Student: The target is a PLAT domain-containing protein from Rhodospirillales: MGKNMFKKILIGMVCLMLFSSSGSASGKFLLNDYSLAVEELSSDGIYKTYSFSYNGSSIGEITSIDLSVRKIQRDKKDNFYFVFAATTGGSGCSEVILVISVTDGQYNLSPSIYFCGGLENAEYIENLDGLYLDGADRSDQKIHYYVNNIGKVKASETEFVENPFF

The starting nanobody, numbered sequentially along its chain, is: QVQLQESGGGLVQAGGSLRLSCAVSGSSSTFNIMGWYRQAPGKQREFVASITIFEVASYRDSVKGRFTISRDNAKNTVYLQMNSLKPEDTAVYYCNADQDFIFSRGFPQTYWGQGTQVTVSS

Co-folded model of the target and the binder:
């Protein structure tokens, strides 16, 4: 019991400082007693394949031109949010966003979130109790998404001023 | 095999309306964004409208207010309601759908329909 408590405290402190340099998505993120890891497995021309694992178990792969971490957020309840941006190179959309949240020791995945004009901001808003994503569509119209702690998503053409799931 | 089938094209007088439909078959995959493009003879294919699975719509400036895109996620079908049609809207209209590649196997994939002719007479 003492060793586990000590390990929890140390891991929690280290989590705030374990981010891959230069904006690369590859790395291992320690989240109290849990870990999220992203590894580049291979490359094929301009595309790279990234493997995601949670506590050592695979949760999926992404193949894209690039993958970056745009935000890492810890809330007051020790929930964690990761905003990954995959660059596709397709004619349709420049970026596709995946949000991974960790709540109560469980990871949650958002659906893919498309910003065809690019993601402009990712911000956790405490009084909305969620992650707020702002960006543009193909015509540079502003698009707003809200992502809660279990990966549920709402979209709006106007800024959110309250929790849309409350 | 994923196939996109457009319908609803035809000949219409200026000021008239048409409703295009595009049904996707042959896949249980999620299509996070679907759209409409058009191509007039001798011109490059151009964007008309798109809609995400969250029903966020985007439009080419020249069709805003006249065209409305919508989708039925249960039927994997996208629609384009075209009102106040003008001769410059004459083109072959193509639908497309982007396959979700996040945590799927493979590369980003866009599927295209064969097109439906829209002709707007003066």
């Amino acid at each position: 019991m003492g060793k586990n408590m000590f390990k929890k405290i140390l891991i929690g402190m280290v989590c705030l400082m374990l981010f891959s340099s230069s904006g690369s998505a590859s790395g291992k993120f320690l989240l109290n007693d849990y870990s999220l890891a992203v590894e580049e497995l291979s490359s094929d021309g301009i595309y790279k394949t990234y493997s995601f694992s949670y506590n050592g178990s695979s949760i999926g792969e992404i193949t894209s031109i690039d993958l970056s971490v745009r935000k890492i957020q810890r809330d007051k309840k020790d929930n964690f949010y990761f905003v990954f941006a995959a660059t596709t190179g397709g004619s349709g959309c420049s970026e596709v966003i995946l949000v991974i949240s960790v709540t109560d020791g469980q990871y949650n995945l958002s659906p893919s979130i498309y910003f065809c004009g690019g993601l402009e901001n990712a911000e956790y808003i405490e009084n909305l109790d969620g992650l707020y994503l702002d960006g543009a569509d193909r015509s540079d119209q502003k698009i707003h998404y809200y992502v809660n702690n279990i990966g549920k998503v709402k979209a709006s053409e106007t800024e959110f001023v309250e929790n849309p799931f409350f | 095999q994923v196939q996109l089938q457009e319908s609803g094209g035809g000949l219409v007088q200026a000021g008239g309306s048409l409703r295009l439909s595009c049904a996707v078959s042959g896949s249980s995959s999620t299509f996070n964004i679907m759209g409409w493009y058009r191509q007039a003879p001798g011109k490059q294919r151009e964007f008309v409208a798109s809609i995400t699975i969250f029903e966020v719509a985007s439009y080419r400036d020249s069709v805003k207010g006249r065209f409305t895109i919508s989708r039925d996620n249960a039927k994997n079908t996208v629609y384009l309601q075209m009102n106040s049609l003008k001769p410059e809207d004459t083109a072959v209209y193509y639908c497309n759908a982007d396959q979700d590649f996040i945590f799927s196997r493979g590369f980003p994939q866009t599927y295209w329909g064969q097109g439906t002719q829209v002709t707007v007479s003066s």

All structures and outcomes here are computed predictions, with no experiment to confirm them.

Do the binder swaps F101->K and F107->R, together in CDR3, compromise recognition of the target?

Tutor: No, predicted recognition improves, and this mutant becomes the template, the design that further swaps build on. Binder F101 lay against target I62, A86, T88 and V96, whereas K101 only grazes target E61. Binder F107 rested on target Y47 and T63; R107 keeps Y47 and adds a salt bridge to target D44 and a hydrogen bond to its backbone. Elsewhere, binder N96 and D100 gain hydrogen bonds to target S91 and Y114. The charge pair plausibly helps, but this mutant cannot separate the swaps.

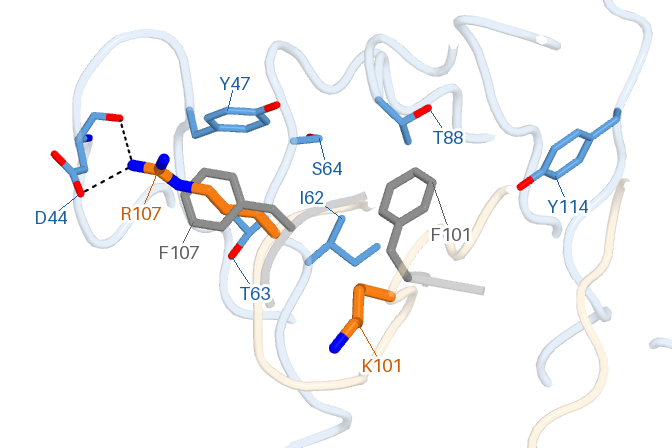
Binder F101->K and F107->R, with old side chains gray, new ones orange, and target residues including D44, Y47, I62 and T88 blue. Throughout, dashed lines are the polar contacts of just the one model drawn; the description keeps to bonds found in a majority of the models.

Student: With I33->F in CDR1, does the binder hold onto the target any differently?

Tutor: Not really; the modelled hold is about the same, and the template keeps I33. Isoleucine touches target Y114, and the larger ring also reaches G92, C93 and C116, yet the extra contact brings no clear benefit.

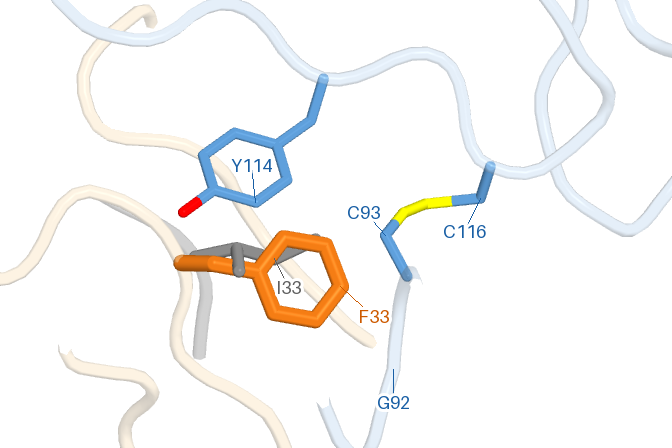
Binder I33->F beside target G92, C93, Y114 and C116.

Student: Is binding preserved, improved or reduced following F103->L in CDR3?

Tutor: Preserved, in the prediction, and the template stays as it is. Binder F103 sits in a largely hydrophobic pocket of target F52, I59, G60, I62, L98 and L109, with a backbone-to-backbone hydrogen bond to E61. Leucine retains all but I59, so it seems an adequate filler in this template.

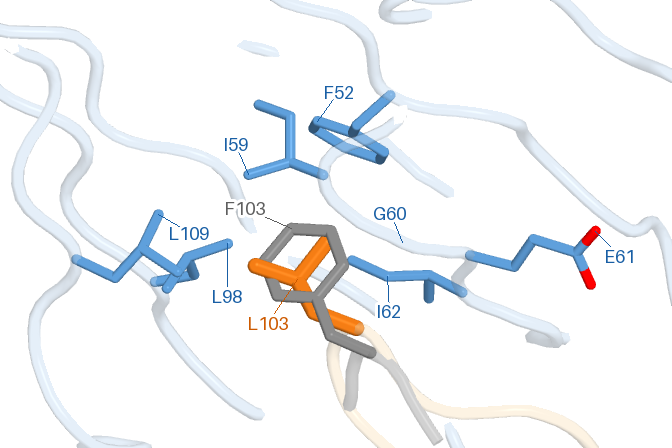
Binder F103->L among target F52, I59, E61, I62, L98 and L109.

Student: I'm curious whether I102->F, next door, leaves the target bound more firmly than the template does.

Tutor: Yes, more firmly by prediction, and this becomes the template. Binder I102 touched target I62 and L98. The ring keeps I62 and trades L98 for A86, T88 and V96, the patch that binder F101 once covered. Covering that mostly nonpolar surface again probably outweighs the loss of binder N32's contacts with target S112.

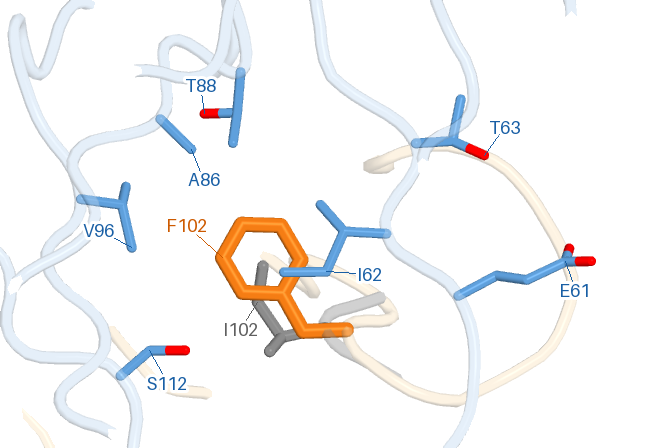
Binder I102->F near target I62, A86, T88 and V96.

Student: Does F103->M compromise recognition?

Tutor: Yes, predicted recognition suffers badly, so F103 stays. Methionine touches the same target pocket residues and keeps the backbone bond to E61, so the contacts don't explain the drop. A flexible chain may fill the space less well than a rigid ring.

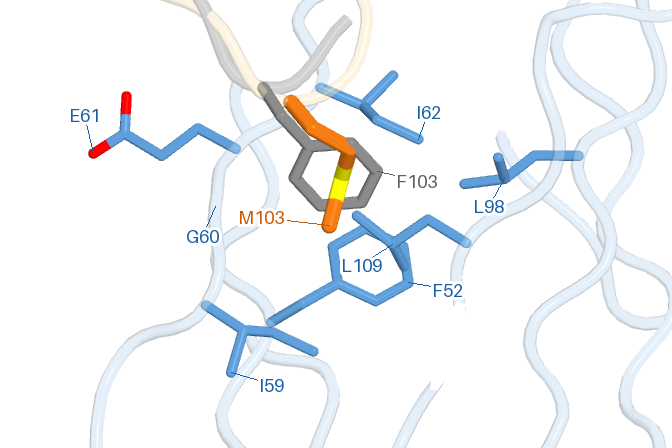
Binder F103->M among target F52, I59, E61, I62, L98 and L109.

Student: If we swap in S58->N in CDR2, does the hold change?

Tutor: Yes, the binder is predicted to lose much of its hold, and S58 stays. Serine hydrogen-bonds to target D137. Asparagine still touches D137 but bonds to the backbone of target R138 instead, and binder Y59 loses its backbone bond to target S139. The longer side chain seems to upset a closely spaced polar network.

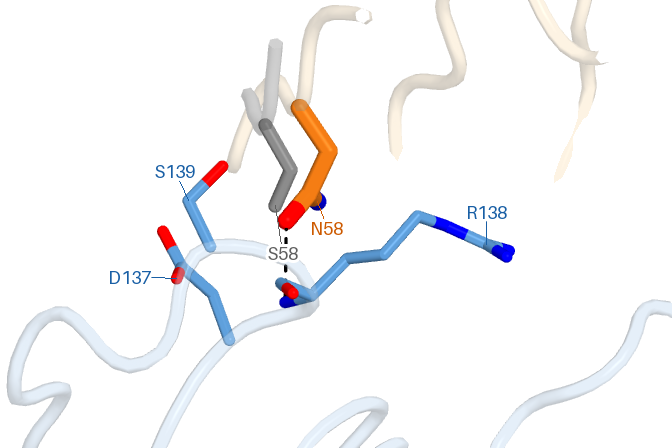
Binder S58->N beside target D137, R138 and S139.

Student: Is binding preserved, improved or reduced after S104->Y in CDR3?

Tutor: Greatly reduced, as computed, so the template keeps S104. Serine only brushes target E61, and the tyrosine mutant cannot be placed reliably on the target. The loop may not accommodate a bulky ring here, but there are no dependable contacts to show why.

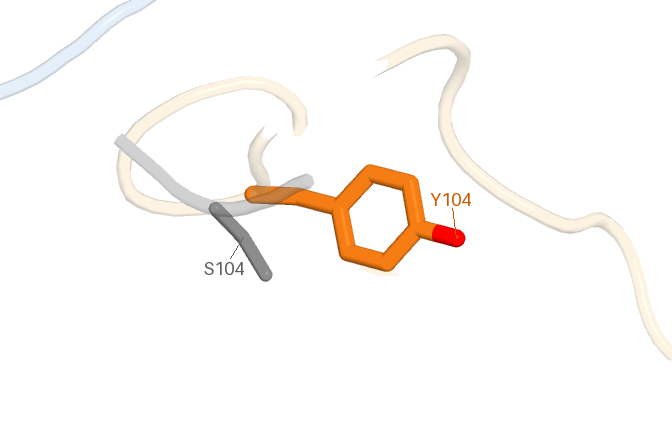
Binder S104->Y, with no target residue near enough to be drawn.

Student: Does T52->D in CDR2 leave the target bound more firmly?

Tutor: Yes, more firmly in the model, and this mutant is the new template. Threonine hardly reached target Y145, while aspartate hydrogen-bonds to it, and binder F54 gains contact with target I113. A carboxylate is a good acceptor for a tyrosine hydroxyl, and that bond may help seat CDR2.

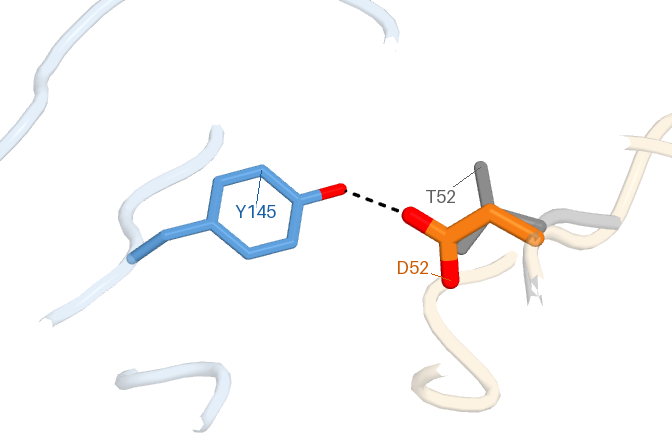
Binder T52->D beside target Y145.

Student: On this template, does F103->L compromise recognition?

Tutor: Yes, predicted recognition is severely compromised, and F103 stays. Leucine now touches only target L109, losing the rest of the pocket and the E61 backbone bond. Binder F102 also leaves target A86, T88 and V96 for L98. The same swap was tolerated before F102 and D52 arrived. Its neighbour F102 is the likelier cause, suggesting that positions 102 and 103 must fit as a pair.

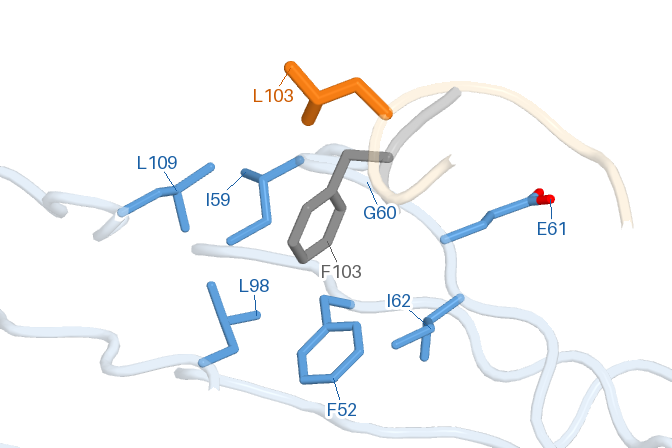
Binder F103->L with target F52, I59, E61, I62, L98 and L109.

Student: With R107->L in CDR3, does the binder hold on any differently?

Tutor: Yes, its predicted hold weakens, so R107 stays. Leucine lies against target Y47 and T63 as arginine does in this template, but cannot form the salt bridge to D44. That points to the charge itself being useful.

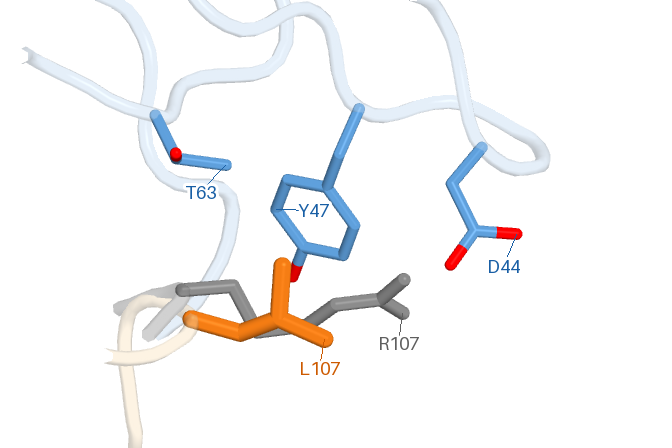
Binder R107->L near target D44, Y47 and T63.

Student: Following D100->I in CDR3, is binding preserved, improved or reduced?

Tutor: Sharply reduced, by prediction, and D100 stays. Aspartate hydrogen-bonds to target S112. Isoleucine instead leans on target T88 and V96 and makes a backbone bond to Y114. Despite some new contacts elsewhere, binder F102 loses target T88, and F103 loses target I62 and the E61 bond. Isoleucine may compete for F102's patch and displace the loop.

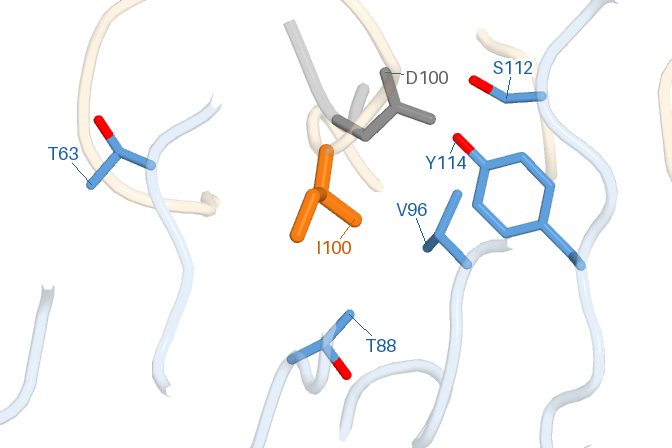
Binder D100->I near target T88, V96, S112 and Y114.

Student: I wonder whether F54->I with Y59->A, both in CDR2, leaves the target bound more firmly.

Tutor: No, far less firmly in the prediction, and neither is kept. Binder F54 spans target P111, I113, Y145 and V153, while isoleucine reaches only Y145 and V153. Binder A59 retains the backbone bond to target S139. The lost ring contacts are the visible change, but removing the tyrosine could matter too.

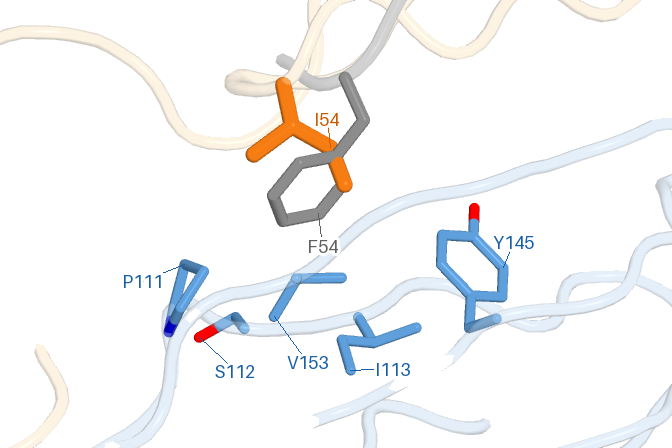
Binder F54->I near target P111, I113, Y145 and V153.

Student: Does T110->S in CDR3 compromise recognition?

Tutor: No, computed recognition is essentially unaffected, and the template keeps T110. Threonine skims target G90 and S91, and serine rests on G90. The methyl group that distinguishes them appears to matter little beside this target loop.

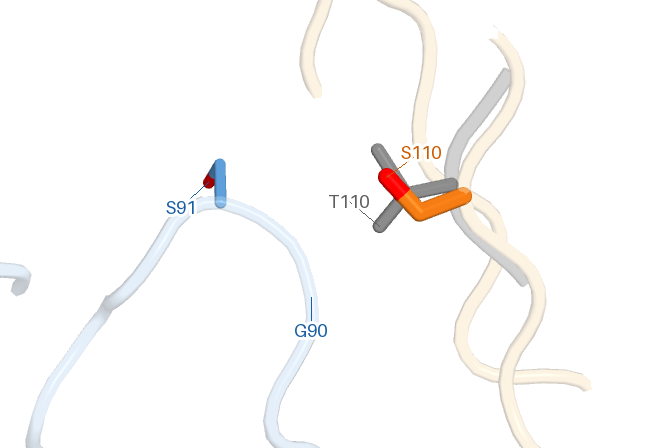
Binder T110->S beside target G90 and S91.

Student: If we swap in D52->N and R107->L together, is the hold any different?

Tutor: Yes, the expected hold is far weaker, and the template stands. Binder D52 bonded to target Y145 and R107 paired with target D44, but the mutant has no trustworthy placement. R107->L alone did less harm, which hints that losing the charge at 52 adds to the damage.

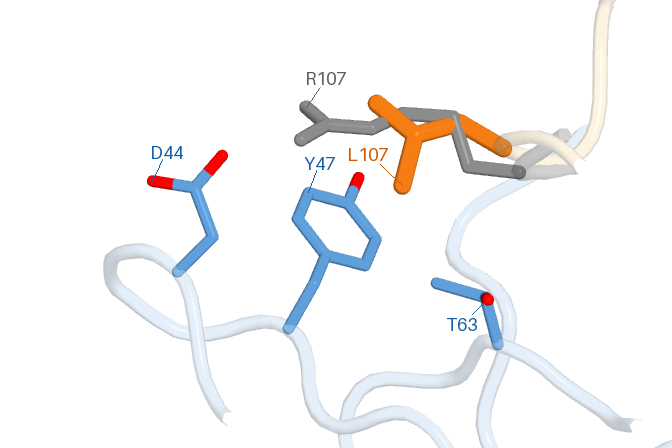
Binder R107->L with target D44, Y47 and T63.

Student: Is binding preserved, improved or reduced with D52->Y plus F103->L?

Tutor: Heavily reduced, as modelled, so neither carries forward. The swaps replace the partner of target Y145 and the ring in the hydrophobic pocket, and the resulting complex is too uncertain to interpret. F103->L alone was already very damaging on this template, so we cannot judge tyrosine at 52.

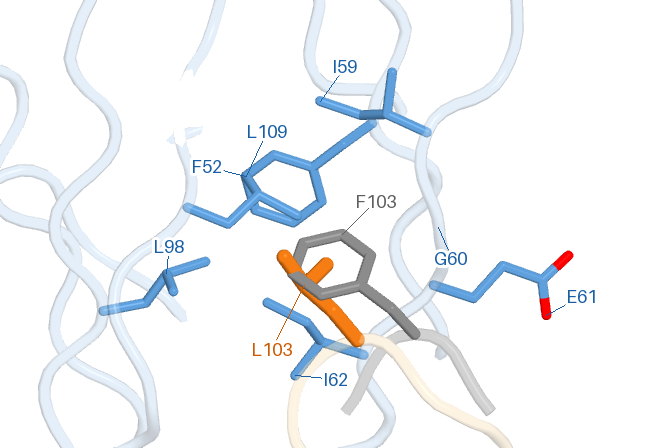
Binder F103->L alongside target F52, I59, E61, I62, L98 and L109.

Student: Does F103->Y leave the target bound more firmly than the template does?

Tutor: No, it is predicted to be bound much less firmly, and F103 stays. Tyrosine keeps only target I59 and L109 and loses the E61 backbone bond, while binder F102 loses target T88. The added hydroxyl is probably too polar or too long for this pocket.

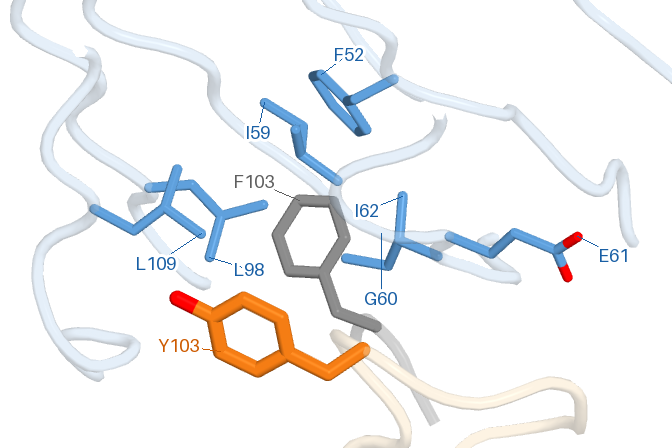
Binder F103->Y among target F52, I59, E61, I62, L98 and L109.

Student: Does F103->T compromise recognition?

Tutor: Yes, predicted recognition falls steeply, and the template is unchanged. Threonine keeps the backbone bond to target E61 but none of the ring's packing. Binder F102 shifts toward the vacancy, gaining target F52, G60 and L98 while giving up I62, A86 and T88. Apparently one ring cannot cover both sites.

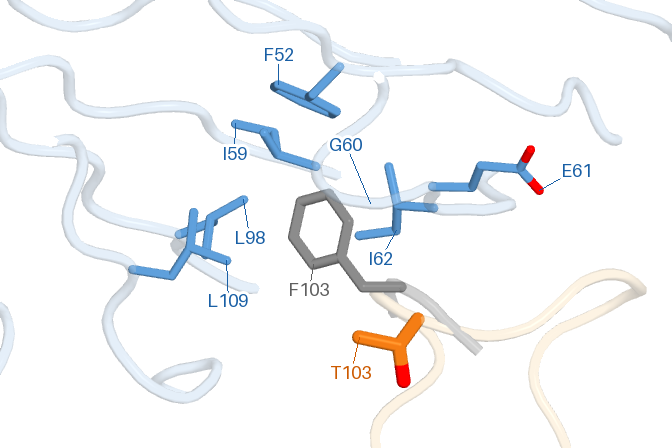
Binder F103->T among target F52, I59, E61, I62, L98 and L109.

Student: Which design comes out best overall?

Tutor: The one carrying T52->D, F101->K, I102->F and F107->R. Its predicted binding is far better than the starting design's, and its interface is modelled with confidence. Its sequence is: QVQLQESGGGLVQAGGSLRLSCAVSGSSSTFNIMGWYRQAPGKQREFVASIDIFEVASYRDSVKGRFTISRDNAKNTVYLQMNSLKPEDTAVYYCNADQDKFFSRGRPQTYWGQGTQVTVSS

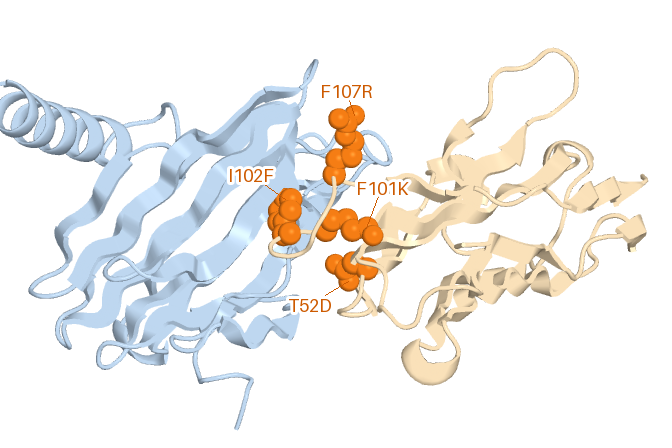
The whole final complex, with the target pale blue, the binder pale orange and side chains that differ from the start as orange spheres.

Student: What does this target want from a binder?

Tutor: The predictions favor neighbouring phenylalanines in CDR3. Binder F102 covers target I62, A86, T88 and V96, while F103 fills the pocket around target F52, L98 and L109 and pairs its backbone with E61. In CDR2, binder F54 lies across target P111, I113, Y145 and V153, although its contribution is never isolated.

Around those rings, they favor well-matched polar groups: a positive side chain at binder 107 for target D44, aspartate at 52 for target Y145, aspartate at 100 for target S112, and a small serine at 58 for target D137. Binder positions 33 and 110 tolerate the swaps tried.

They argue against tyrosine at binder 104, asparagine at 58, and trading the charges at 100 or 107 for aliphatic side chains. Above all, with F102 in place they favor keeping F103, since methionine, leucine, tyrosine and threonine all fare far worse there.